# Tuning a minibinder against MepS

The target is the murein DD-endopeptidase MepS/murein LD-carboxypeptidase from Yersiniaceae.

Target sequence: MLKIFTPLIFVLTSLSATSVTASTSTKQDFFNLPLLGENAPGKSEHRDDMQRLKKILNHYDEWEGVRYKLGGNSRKGIDCSAYMQRIFEDEFSYSLPRTAHEQIKLGSRIAKNELNTGDLVFFKISSQKHHVGVYIGNGKFVHASSKVGITVSELNNQYWKTKYDQARRINHAEA

Starting binder: NEAERNQLAYVAGVQILMALGDTPATRARVARLLAGYPPAVAERFERQRLVLERGREHDDRLADRGETE

Every structure and outcome here is a computer prediction rather than a laboratory measurement.

## The binder's loops and third helix

The first variant changes Y to F at position 37, a loop residue with no lasting target contact. With this mutation, the target is predicted to find the binder an essentially unchanged partner. The new ring rests against target F31, apparently to little benefit, so the starting design remains the baseline.

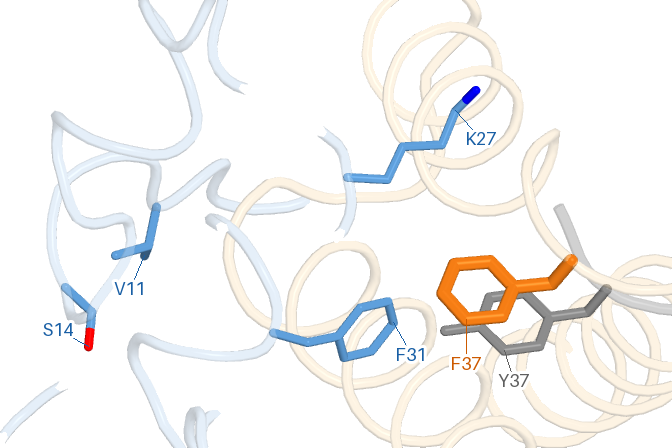
Y to F at position 37, with the old side chain gray, the new one orange, and target V11, S14, K27 and F31 blue. Throughout, dashed lines are the polar contacts of just the one model drawn; the discussion ignores those that don't recur across predictions.

Next come R to A at position 5, Y to S at position 37 and D to L at position 59. Only binder D59 has steady contacts, hydrogen bonding with target S153, E154, N157 and W160. Predicted affinity is far lower than the baseline's, and no reliable binding arrangement emerges. Losing aspartate's polar bonds is a plausible cause, though the mutations cannot be separated.

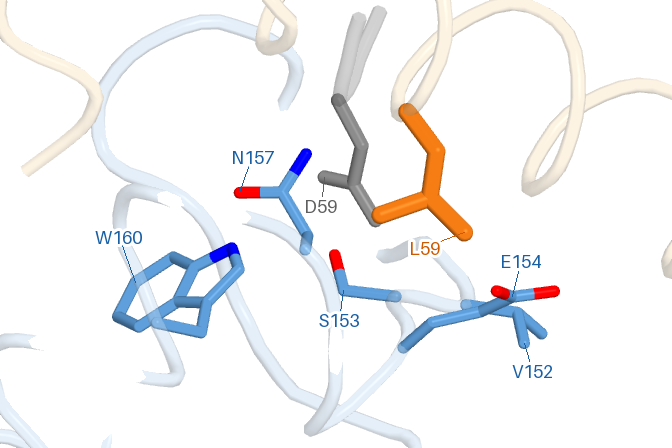
D to L at position 59, beside target S153, E154, N157 and W160.

Another variant combines A to G at position 19, L to Y at position 62 and G to L at position 66. Binder L62 lies against target Y159 and W160, while the alanine grazes target N138 and the glycine grazes Y159. Modelled binding appears unchanged. The tyrosine meets target K147 instead, and the new leucine touches K147 and Y159. Binder H58 loses K147 and D59 loses its bond to W160, so gains and losses may cancel.

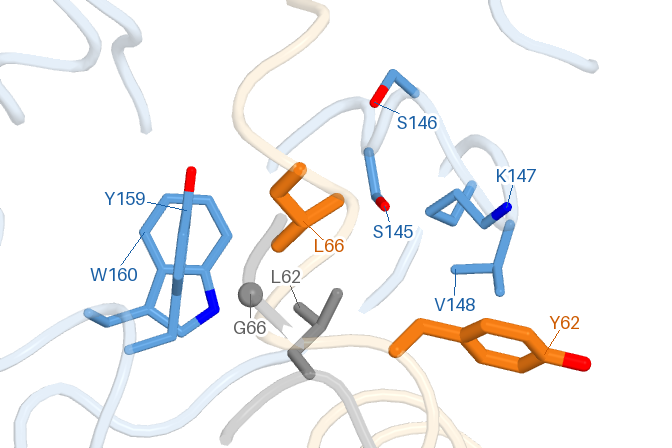
L to Y at position 62 and G to L at position 66, near target K147, Y159 and W160.

## The first and second helices

R to I at position 29 replaces a second-helix arginine that brushes target F30. Relative to the baseline, the predicted interaction is weaker. The binder can no longer be placed with confidence, which so faint a contact does not explain.

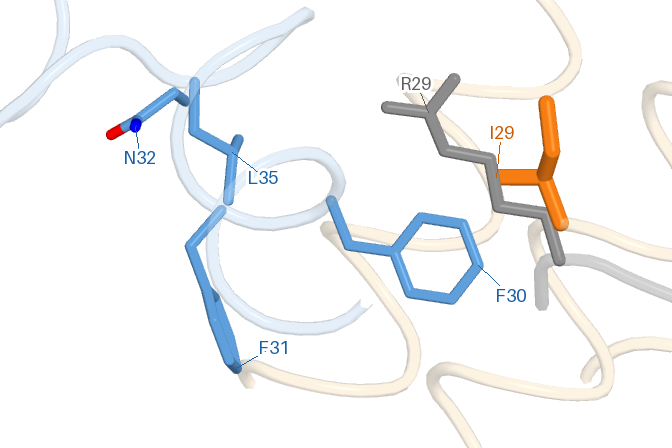
R to I at position 29, near target F30, F31, N32 and L35.

On the first helix, Q to S at position 15 shortens a side chain that leans on target M50 and L53. The target is expected to find this variant a looser partner. No dependable complex emerges, perhaps because serine is too short to cover those hydrophobic residues.

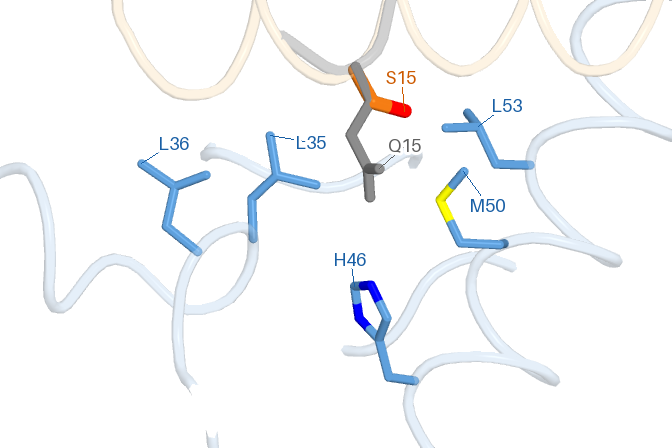
Q to S at position 15, beside target H46, M50 and L53.

Q to D at position 7 alters a first-helix residue resting against target K54. Predicted affinity is higher, and this variant becomes the baseline. The aspartate keeps the same contact, and its negative charge probably suits the positive lysine better than a neutral amide does.

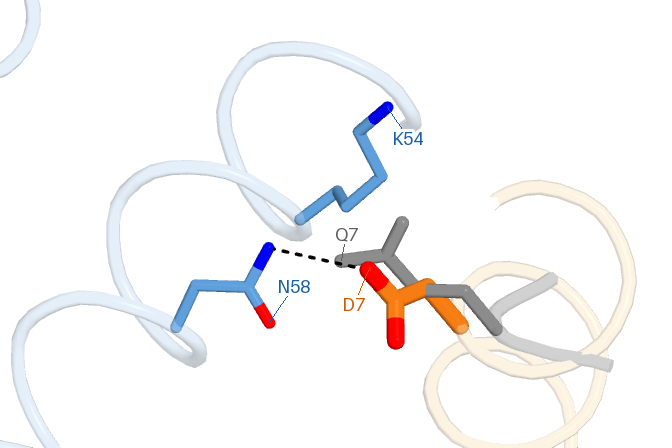
Q to D at position 7, beside target K54 and N58.

## Around target Y159

L to M at position 62 replaces a third-helix leucine that, in this baseline, contacts target Y159. Modelled binding appears reduced. Methionine keeps that contact and reaches target K147, but the binder shifts. A flexible, unbranched chain may seat this end of the helix less well.

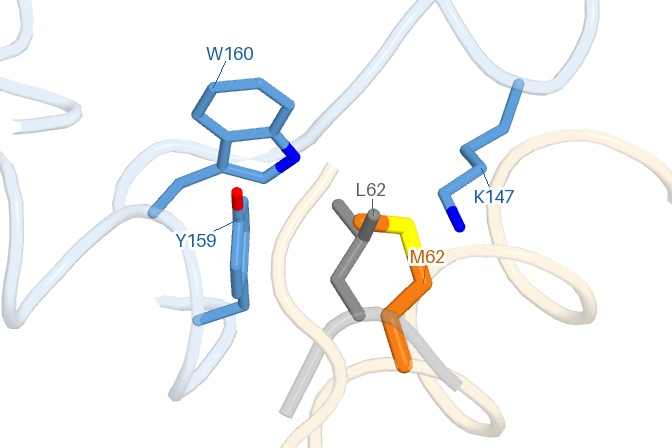
L to M at position 62, with target K147, Y159 and W160.

The next variant makes I to E at position 16, D to R at position 64 and T to D at position 68. The first two positions have no steady target contact, while the threonine, in the binder's tail, skims target I125, S146 and K147. The predicted interaction is much stronger, and all three mutations enter the baseline.

Binder D68 now sits against I125 and forms a salt bridge, a pairing of opposite charges, with target K163. Binder E16 and R64 stay off the interface. The binder also repositions: its D59 regains a hydrogen bond to the target E154 backbone, while its Q48 and V51 ease away from target Y60 and E64, respectively. No single mutation can take the credit.

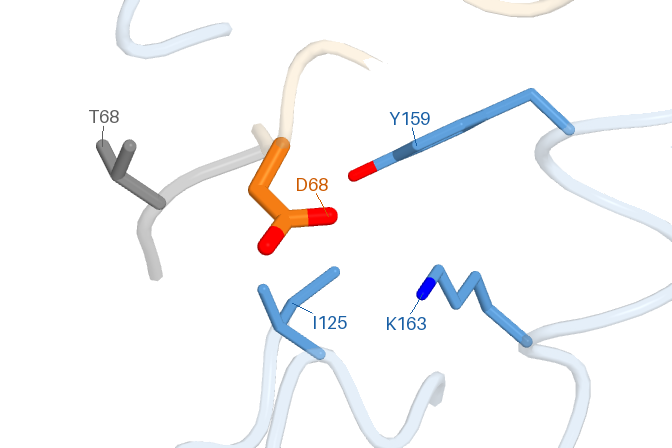
T to D at position 68, with the old binder overlaid on the new placement, near target I125, Y159 and K163.

L to H at position 62 swaps a leucine now nestled against target Y159 and W160. The target is predicted to find this binder a far looser partner. Histidine trades both rings for target K147. Binder Q48 and V51 recover their contacts, but binder E4, D60 and E69 lose links to target Q51, N157 and H131, respectively.

Leucine's nonpolar surface probably suits the aromatic patch better. Tyrosine made the same trade earlier without a net penalty, but that variant also had leucine at position 66 to cover Y159.

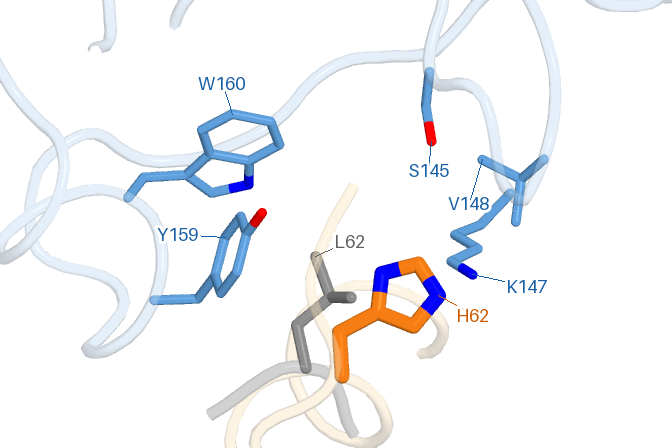
L to H at position 62, with target K147, Y159 and W160.

## The helix faces and the tail

G to A at position 13 adds a methyl group at a first-helix site with no regular target contact. Predicted affinity is similar, and the baseline keeps glycine. Alanine does not engage the target either, which likely explains the indifference.

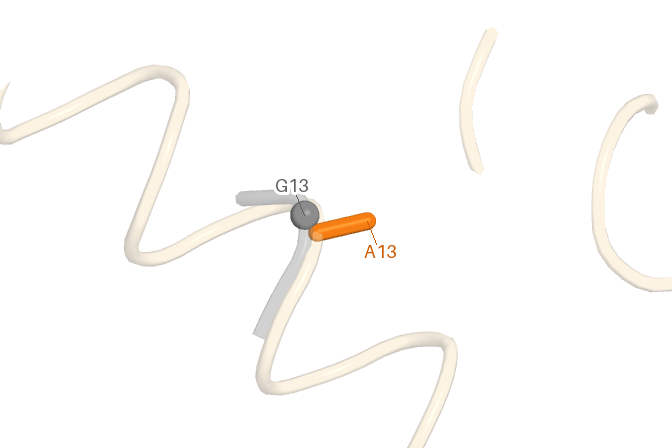
G to A at position 13, with no target residue close enough to draw.

Next are E to F at position 16, G to Y at position 55 and E to I at position 69. Binder E16 is off the interface, and G55 lightly touches target T151 and V152. Binder E69 lies among target I125, H131 and W160 and hydrogen bonds with K129, S145, S146 and Y159.

Modelled binding appears sharply reduced, with no trustworthy placement for the binder. Isoleucine cannot make glutamate's side-chain bonds, and tyrosine may not fit where glycine did, but the cause is not isolated.

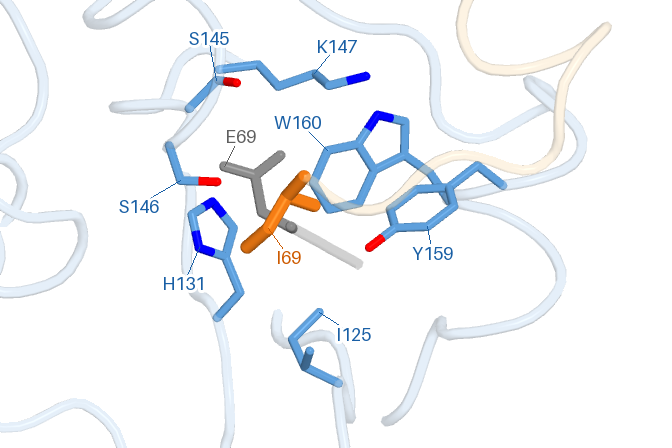
E to I at position 69, among target H131, S145, S146, Y159 and W160.

V to L at position 14 enlarges a first-helix residue that meets target L57. Relative to the baseline, the computed interaction is weaker. Leucine still touches L57 and binder Q48 gains target Y60, but binder E4 loses its hydrogen bond to target Q51. The extra bulk may nudge the helix out of place.

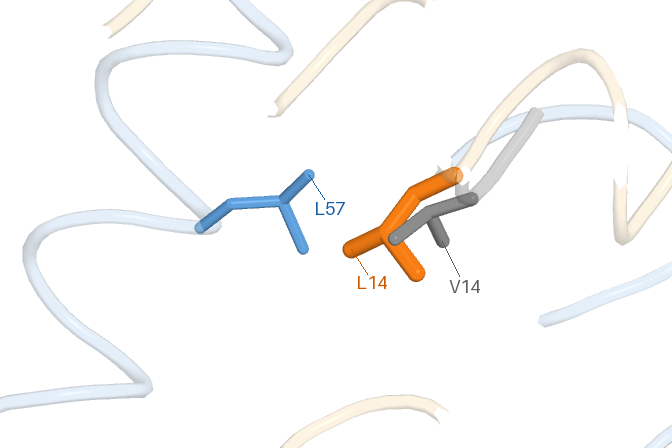
V to L at position 14, against target L57.

D to T at position 68 reverts the tail residue that contacts target I125 and pairs with K163. The target is expected to find this an equivalent partner, and aspartate stays. Threonine only brushes target K147 and Y159, so the salt bridge seems dispensable and is unlikely to explain the earlier gain alone.

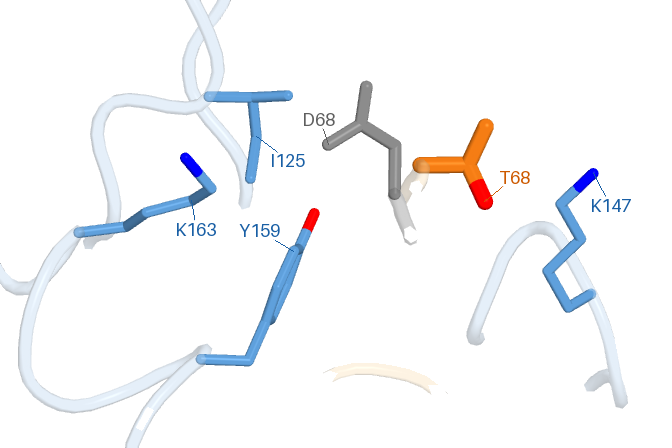
D to T at position 68, near target I125, K147, Y159 and K163.

## Along the third helix to the C terminus

D to I at position 59 replaces the aspartate bonded to target S153, E154, N157 and W160. Predicted affinity is far lower than the baseline's. Isoleucine makes only glancing contacts and the binder shifts. Despite some new packing elsewhere, binder E4 loses its bonds to target Q51 and K54, and binder R44 its salt bridge to target D61. Together with the earlier leucine variant, this suggests the site needs a compact hydrogen bond acceptor.

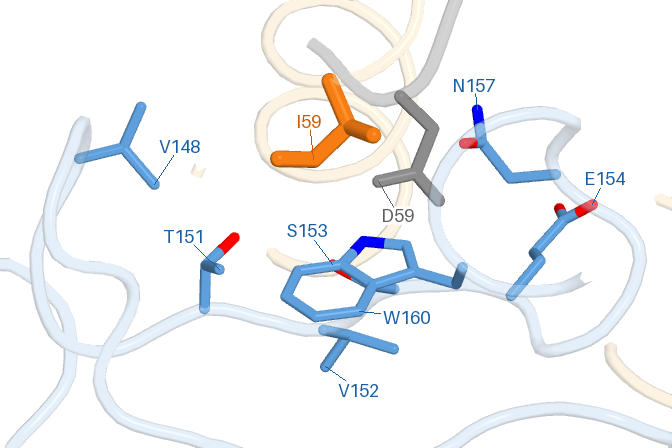
D to I at position 59, beside target S153, E154, N157 and W160.

Q to M at position 48 changes a residue in loose contact with target L57, Y60, D61 and V152. Modelled binding appears greatly improved, making this the new baseline. Methionine settles against Y60, and binder V51 picks up V152, although the binder D59 backbone loses its bond to target N157. A nonpolar chain of similar length probably suits this largely hydrophobic patch better than an amide.

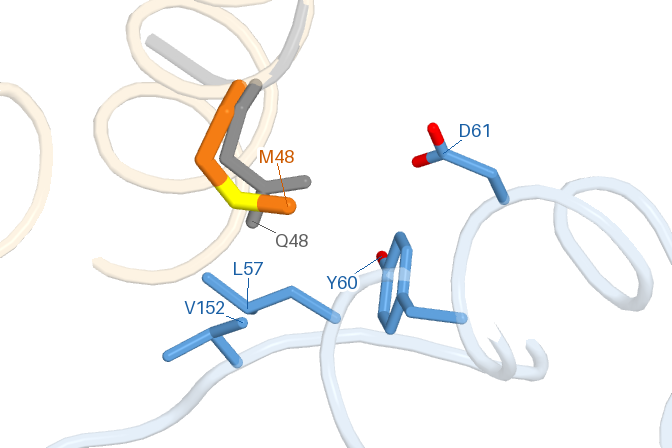
Q to M at position 48, among target L57, Y60, D61 and V152.

On this baseline, D to T at position 68 again removes the aspartate touching target I125 and K163. The predicted interaction is neither stronger nor weaker, so aspartate remains. This time threonine hydrogen bonds to target Y159, suggesting that either small polar residue can serve.

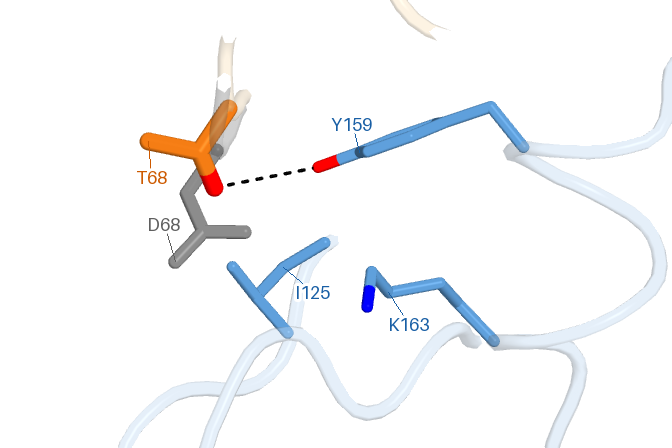
D to T at position 68, near target I125, Y159 and K163.

Another variant brings R to G at position 44, E to Q at position 67 and E to F at position 69. Binder R44 bonds with target N58 and D61, E67 grazes target K147 and Y159, and E69 holds its network around target S145 and S146. The target is predicted to find this a looser partner.

Glycine loses the arginine's contacts, and glutamine changes little. Phenylalanine adds packing with target I125 and H143 but hydrogen bonds only through its backbone. Elsewhere, binder M48 and D59 gain contacts while binder E4 lets go of target Q51 and K54. Lost polar bonds may outweigh the gains, though no one mutation can be blamed.

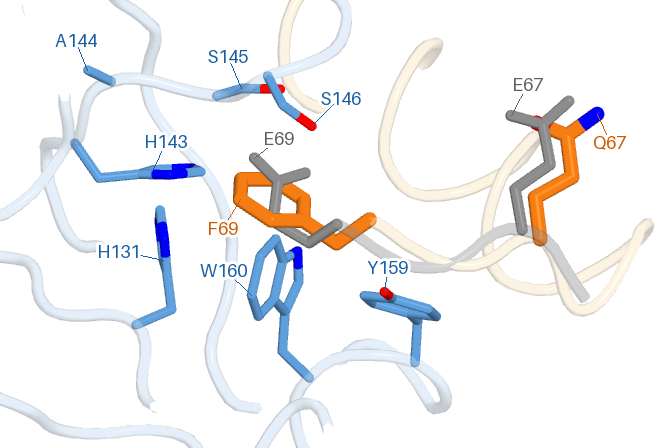
E to F at position 69 and E to Q at position 67, near target H131, H143, S145, S146 and Y159.

## The whole interface

The best design carries Q to D at position 7, I to E at position 16, Q to M at position 48, D to R at position 64 and T to D at position 68. Its interface is modelled with confidence, and its predicted binding is far better than the starting binder's.

Final sequence: NEAERNDLAYVAGVQELMALGDTPATRARVARLLAGYPPAVAERFERMRLVLERGREHDDRLARRGEDE

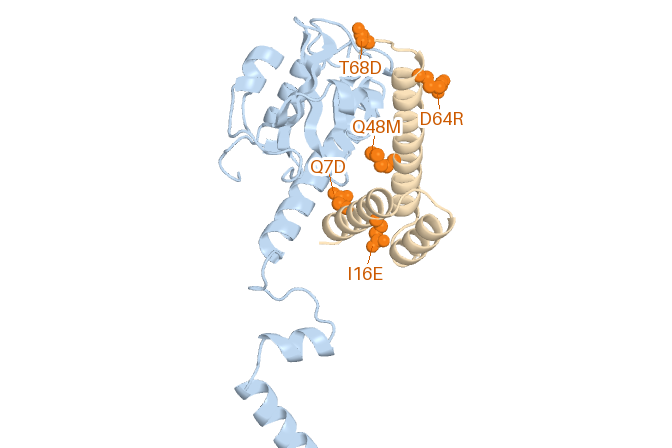
The final complex, with the target pale blue, the binder pale orange and mutated side chains as orange spheres.

On the binder's first helix, the predictions favor aspartate at position 7 beside target K54, valine rather than leucine at 14 against target L57, and glutamine's reach at 15 across target M50 and L53. On the third helix, they favor nonpolar methionine at 48 against target Y60, hydrogen-bonding aspartate at 59 near target S153 and W160, and leucine at 62 on target Y159 and W160.

Less certainly, since the evidence comes from combined mutations, they favor keeping binder R44 opposite target D61, a small residue at 55, and binder E69 beside target S145 and S146. Position 68 accepts aspartate or threonine. The predictions argue against hydrophobic replacements at 59, histidine or methionine at 62, and isoleucine at 29. Overall, they favor well-sized nonpolar side chains on the target's hydrophobic patches, with the neighboring hydrogen bonds preserved.